A phenylalanine in a loop near the end of the target chain offers its ring to a binder, in a site that also holds a run of acidic residues. The target was a bacterial DUF2442 domain-containing protein, and the binder a helical minibinder of 88 residues. Nothing was measured in a lab: every structure and outcome was a computed prediction.

The target sequence: MPRPIQVKPLENYRIWVKFSDGVEGTIDLSYLVGHGVFALWNDYQEFQKVRIGSSGEIAWSEDIDICPDAIYLKITGQKPEDLFPRLRELSVQHA

The starting binder: SEEEIYEKLKEKGKEIMGKQLPDGAEIVEKVFEFVYKHLNPKDFFDLLRKASVILHATLVKKGISEIEADILSILFYKKLRKLLEKLQ

Structure prediction before any mutation:
Amino acid sequence: MPRPIQVKPLENYRIWVKFSDGVEGTIDLSYLVGHGVFALWNDYQEFQKVRIGSSGEIAWSEDIDICPDAIYLKITGQKPEDLFPRLRELSVQHA
Amino acid sequence: SEEEIYEKLKEKGKEIMGKQLPDGAEIVEKVFEFVYKHLNPKDFFDLLRKASVILHATLVKKGISEIEADILSILFYKKLRKLLEKLQ
């Protein structure tokens, strides 16, 4: 799986992310604002702190981080089956 | 050992999701076994990333909204990643 190599906060609860395979894009995270730990983003300066964590996570705080593979799928519009071809084989056999 | 780490991560994931959904522990058990057996994770961090993605897809297929599936898979990933960092 490609890894995030750069992230920048944008206005309106968007972030820009670039991955090691050259994929890059903007993601709107506004739908999360106010839900549980994401209430921290009510202070926009906290949203602006987004960084790539030591384990490759896309992180804002100790309490907020997002799996980079989830971000990759959202940017590319791909489904899990596109990342993991074996999912197609096994879901047919196990469905 | 690797087997101990795997079991600790799986049991923690079952605990987390079992508190959120009636069948959450069963879902996590199947997700971990599927990822470990069939998706060939490179390391435990890769295991957690794959498990988070498969968990989200499973929740949506069971009729959970995209937003709620996002929130649950984010919670799952974060808590397990922090546990893994303590175990390393």

At the start, binder Leu39, Lys50 and Val53 gathered around that ring, target Phe84. The binder's fourth helix ran from target Tyr31 to the acidic residues Glu57, Asp63 and Asp65.

The first round tried Ile71Glu, and predicted affinity stayed about level with the start. In the fourth helix, glutamate kept isoleucine's contact with target His35 and added a hydrogen bond, perhaps offset by the cost of shielding a charge from water. The start remained the running best.

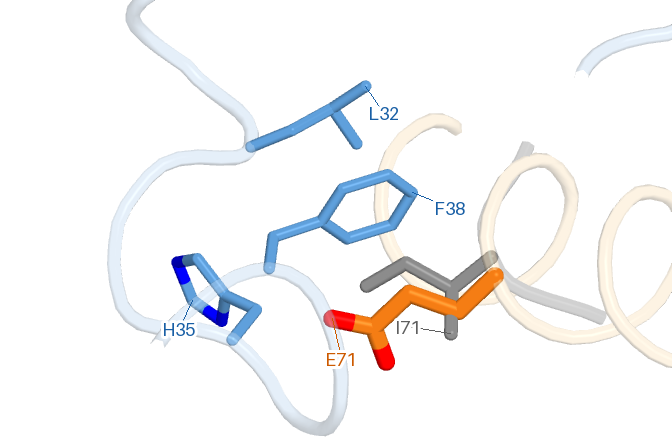
Ile71Glu, with the old side chain in gray, the new one in orange, and target Leu32, His35 and Phe38 in blue. Here and below, any dashes link polar atoms that lie close in one sampled model; the discussion ignores those that don't recur across predictions.

The Lys82Tyr variant was set against the running best, and its modelled binding was indistinguishable. Tyrosine gave up lysine's hydrogen bond to the backbone of target Glu62, but binder Lys78, a turn away, took it over, which may have compensated. Lysine stayed.

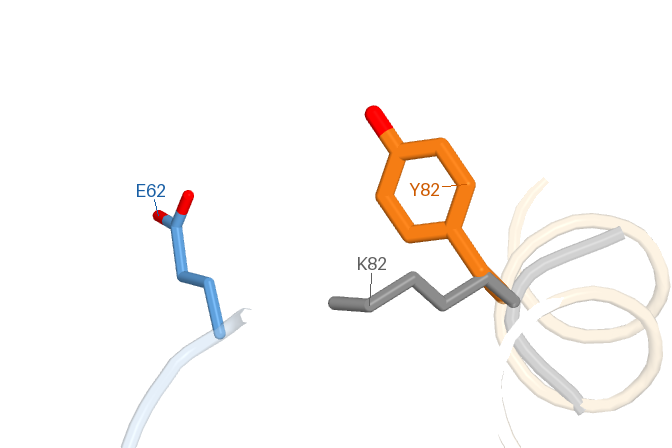
Lys82Tyr beside target Glu62.

The predicted consequence of Arg81Asn was preserved binding. Arginine's salt bridges to target Glu57 and Asp65 vanished, and the shorter asparagine only grazed the surface. Binder Lys78 now paired with Asp65, possibly covering the loss. The mutation was set aside.

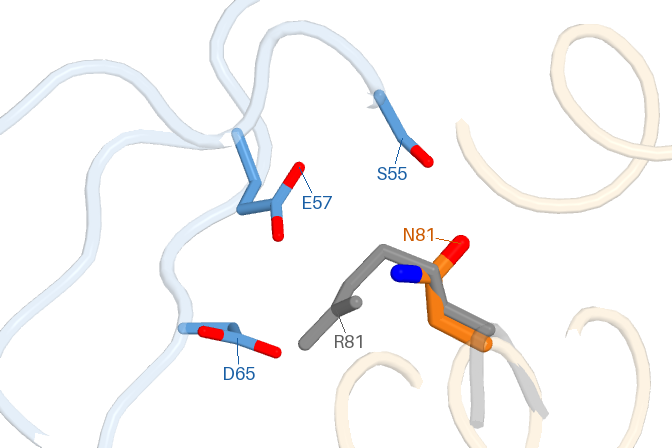
Arg81Asn with target Ser55, Glu57 and Asp65.

Adding Ile54Gln was predicted to make binding weaker. This third-helix isoleucine had rested against target Leu87, which glutamine hardly reached. A polar amide was probably a poor partner for leucine, and isoleucine stayed.

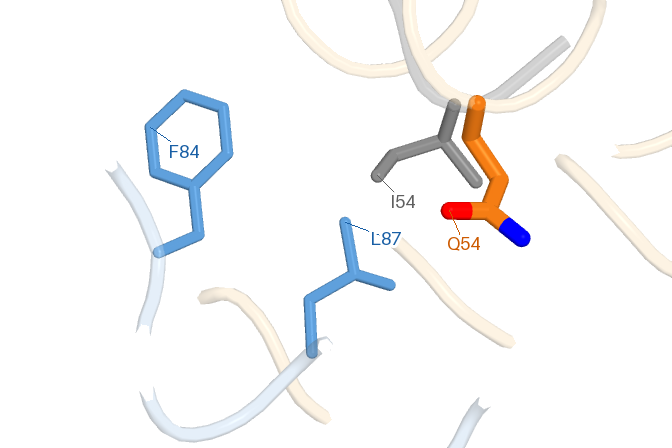
Ile54Gln with target Phe84 and Leu87.

On the next prediction, Lys62Tyr made binding stronger. Lysine, late in the third helix, had no lasting partner, and tyrosine merely brushed target Gln93. Elsewhere, binder Phe34 met target Arg86 and binder Ser52 met target Cys67, while other contacts lapsed. The contacts gave no clear explanation, but this became the running best.

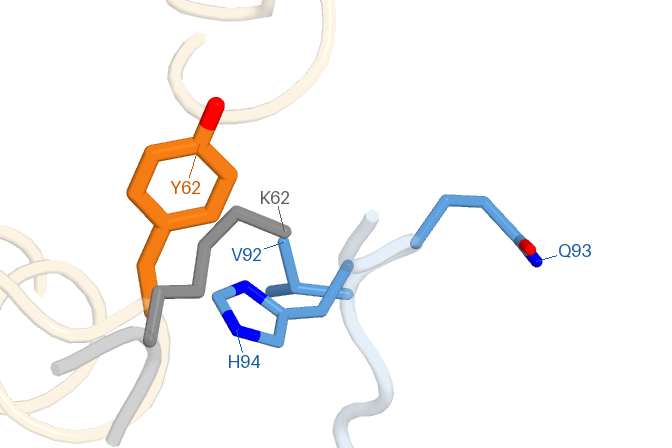
Lys62Tyr with target Val92, Gln93 and His94.

When Leu39Ile was introduced, computed binding improved greatly. Both isomers lay against target Phe84 from a binder loop. Now, however, binder Phe34 also reached that ring, and binder Lys50 gained a salt bridge to target Asp69 and contact with target Met1. Branching closer to the backbone may have settled the loop and its neighbours. The mutation was carried forward with Lys62Tyr.

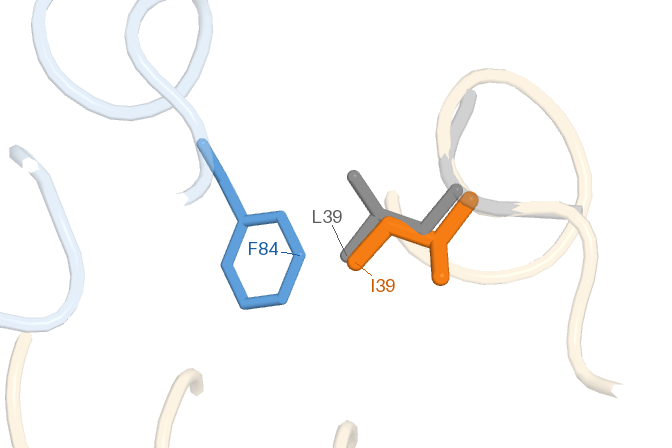
Leu39Ile beside target Phe84.

With Lys78Tyr, predicted affinity fell below the running best. The side chain left target Asp63 and Asp65 for target Val37 and Ile64. The fourth helix gained packing while the third lost some, suggesting that the bulky ring shifted the binder. It was dropped.

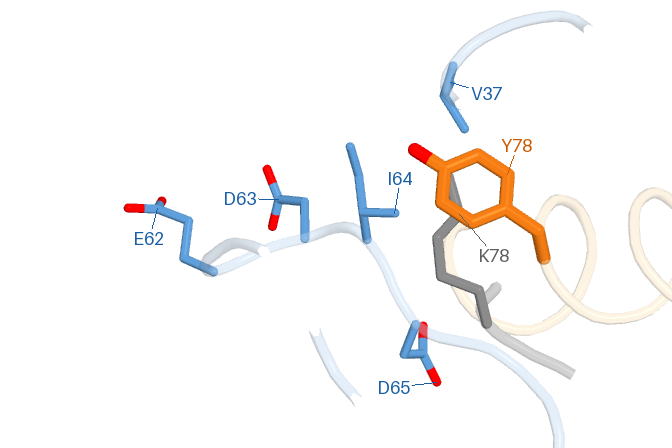
Lys78Tyr with target Val37, Asp63, Ile64 and Asp65.

Set against the running best, Lys82Arg was predicted to bind about equally. Arginine made the same hydrogen bond to the backbone of target Glu62, as might be expected of another long, positive donor. Lysine stayed again.

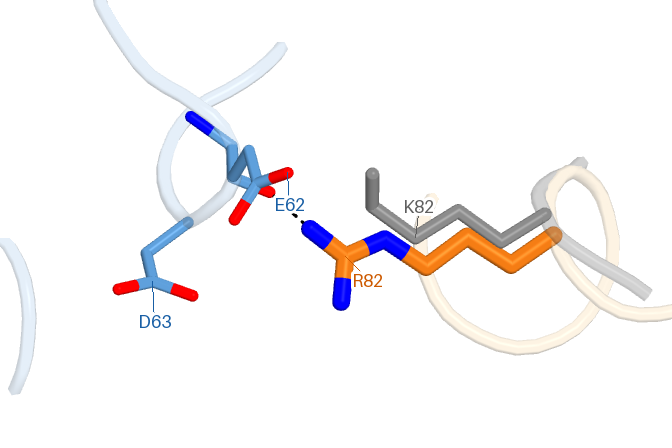
Lys82Arg with target Glu62 and Asp63.

The computed consequence of Val53Trp was greatly weakened binding. Valine had nestled against target Asp69, Ala70 and Leu73. Tryptophan reached target Pro80 and Phe84 and hydrogen-bonded to Asp69, but binder Phe34 lost Phe84 and binder Arg49 lost its salt bridge to Asp69. The large indole apparently made contacts at its neighbours' expense, and valine was kept.

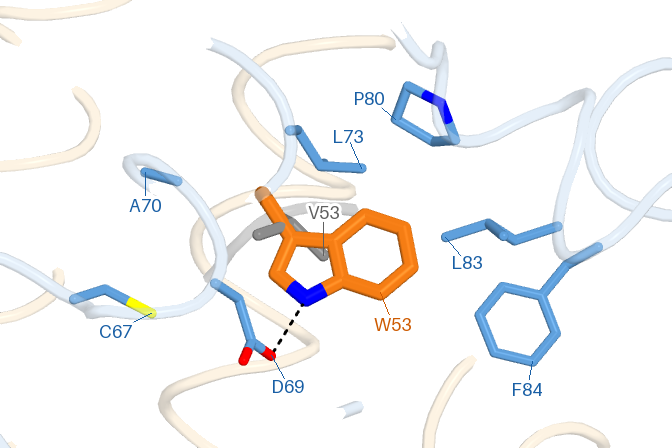
Val53Trp amid target Asp69, Ala70, Leu73, Pro80 and Phe84.

Adding Ile54Met made modelled binding far weaker, and it was discarded. By now isoleucine touched both target Phe84 and Leu87, whereas methionine held only Phe84. Hydrogen bonds to target Arg86 and Ser91 also disappeared. Taken with the glutamine result, this suggested that the position needed isoleucine's branched shape, and that being nonpolar was not enough.

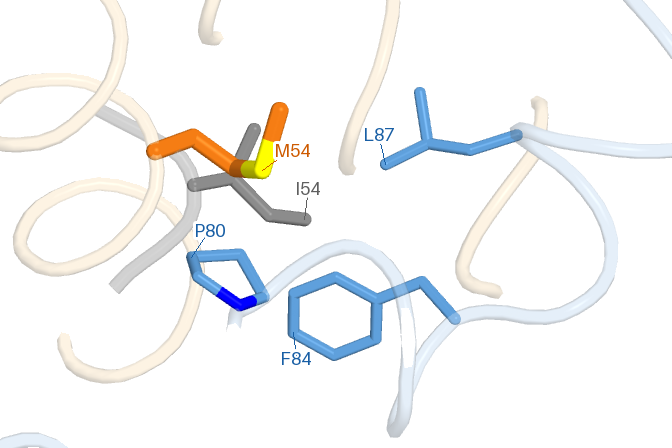
Ile54Met with target Pro80, Phe84 and Leu87.

On the next round's prediction, His38Tyr made binding no different. Tyrosine, in the second helix, still lay against target Arg86 but lacked histidine's hydrogen bond to it, so that bond probably contributed little. Histidine stayed.

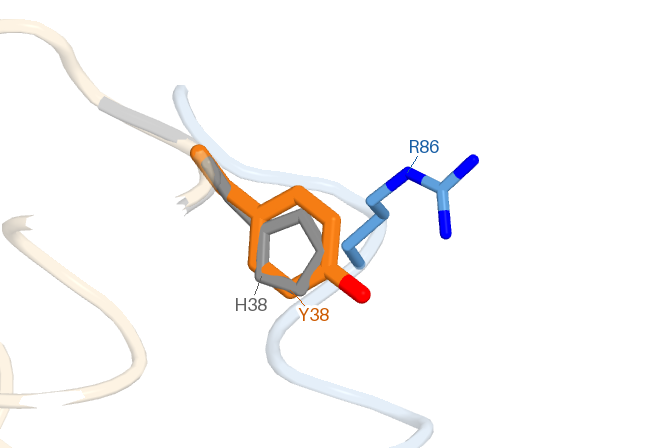
His38Tyr beside target Arg86.

When Lys50Met was introduced, predicted binding weakened sharply. Lysine had done double duty, laying its carbon chain against target Met1 and Phe84 while pairing its charge with target Asp69. Methionine lost the salt bridge and only skimmed Asp69 and Phe84. The charge may also have held the chain in place, and lysine was retained.

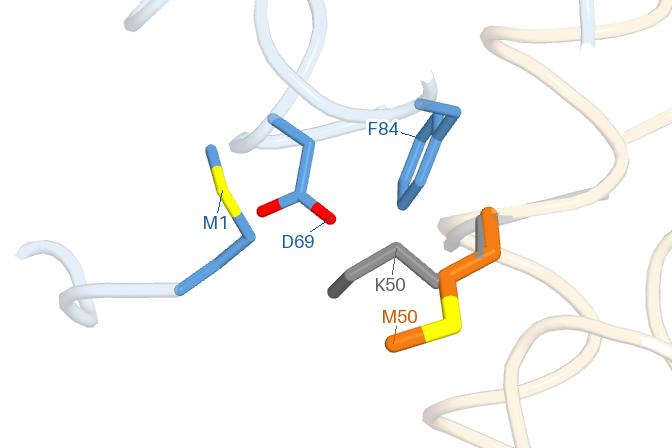
Lys50Met with target Met1, Asp69 and Phe84.

With Asp70Ser, computed affinity held at about that of the running best. Serine, in the fourth helix, still touched target Tyr31, but gave up the hydrogen bond to it and the salt bridge to target Lys74. Those links seemed dispensable, though the mutation was not adopted.

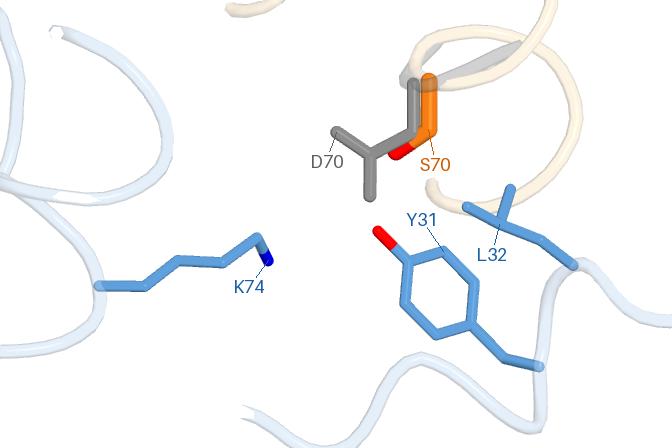
Asp70Ser with target Tyr31, Leu32 and Lys74.

The Lys30Ala variant, compared with the running best, was indistinguishable in predicted binding. Lysine, in the second helix, had touched target Leu90 and hydrogen-bonded to the backbone of target Ser91. Alanine met target Val92 instead, as did binder Ile27 and Tyr62, so the target's tail may simply have resettled. Lysine remained.

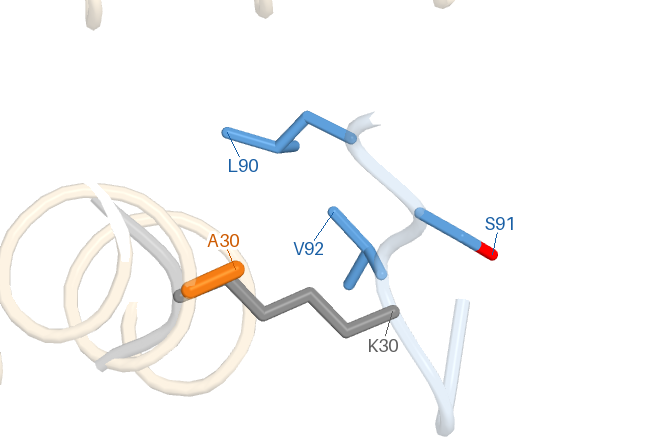
Lys30Ala with target Leu90, Ser91 and Val92.

The predicted consequence of Lys78Thr was strengthened binding. Threonine kept lysine's packing against target Asp63 and Asp65 and added a hydrogen bond to the Asp65 backbone. A short hydroxyl side chain seemed to fit this strand better than either flexible lysine or bulky tyrosine. This became the running best.

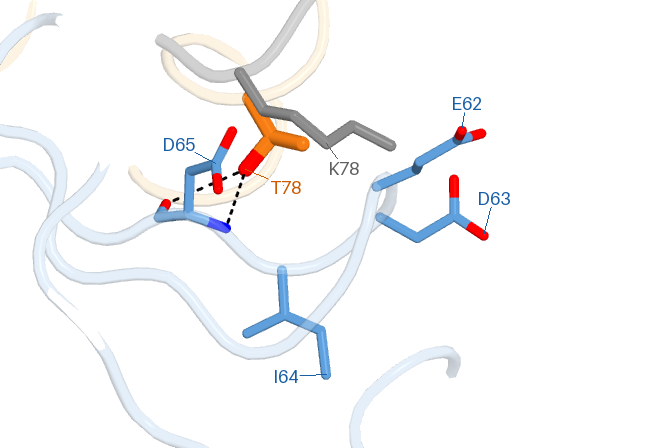
Lys78Thr with target Glu62, Asp63, Ile64 and Asp65.

Adding Ser52Tyr was computed to make binding weaker. Tyrosine kept serine's contact with target Cys67 and extended to target Ala70, which binder Val53 then lost. The ring probably crowded its neighbour, and serine stayed.

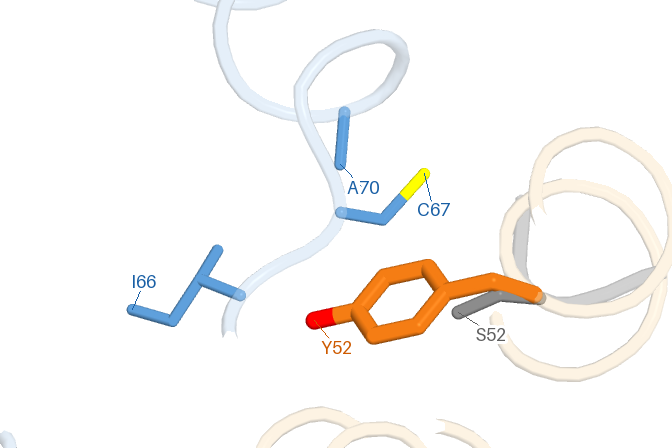
Ser52Tyr with target Ile66, Cys67 and Ala70.

On its prediction, Ala57Glu left binding essentially unchanged. Glutamate kept alanine's contact with target Pro80 and reached target Leu87, but brought its negative charge near target Glu81. A new salt bridge from binder Lys61 to Glu81 may have balanced the repulsion. Alanine was kept.

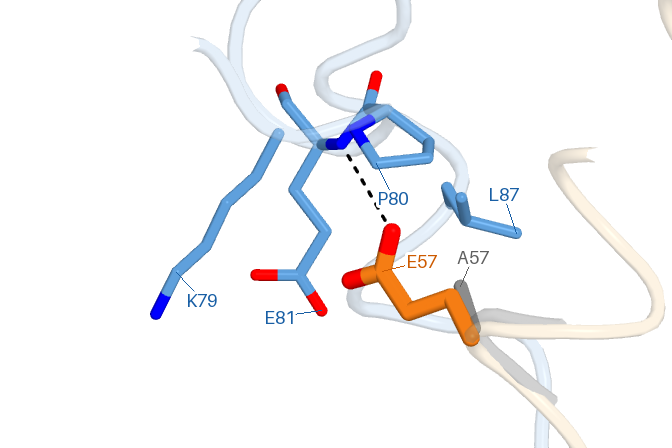
Ala57Glu with target Lys79, Pro80, Glu81 and Leu87.

The best design overall was Leu39Ile/Lys62Tyr/Lys78Thr, predicted to bind far better than the start, with a confidently modelled interface.

Its sequence: SEEEIYEKLKEKGKEIMGKQLPDGAEIVEKVFEFVYKHINPKDFFDLLRKASVILHATLVKYGISEIEADILSILFYTKLRKLLEKLQ

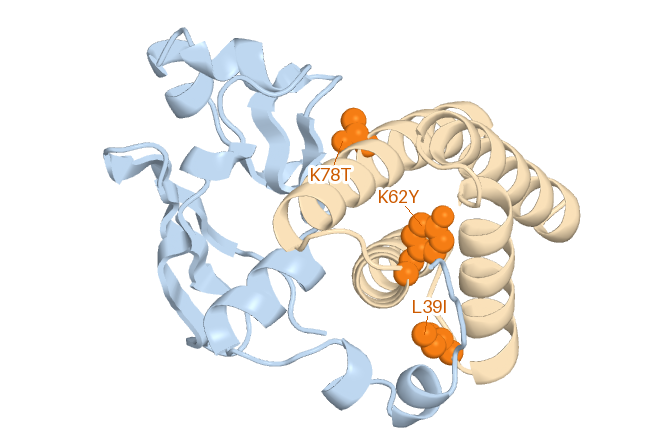
The whole final complex, with the target in pale blue, the binder in pale orange and the Leu39Ile/Lys62Tyr/Lys78Thr side chains as orange spheres.

So what did this target want from a binder? The predictions favored a close fit around target Phe84, Leu87 and Asp69, carried by branched isoleucines at binder positions 39 and 54, a compact valine at 53, and a lysine at 50 supplying both packing and positive charge. They also favored threonine at 78 to meet the backbone of target Asp65 and, for less evident reasons, tyrosine at 62.

They were largely indifferent to the single substitutions tried at binder positions 30, 38, 57, 70, 71, 81 and 82, even where salt bridges were lost. What they disfavored was a large ring at 52, 53 or 78, glutamine or methionine at 54, and an uncharged methionine in place of the lysine at 50.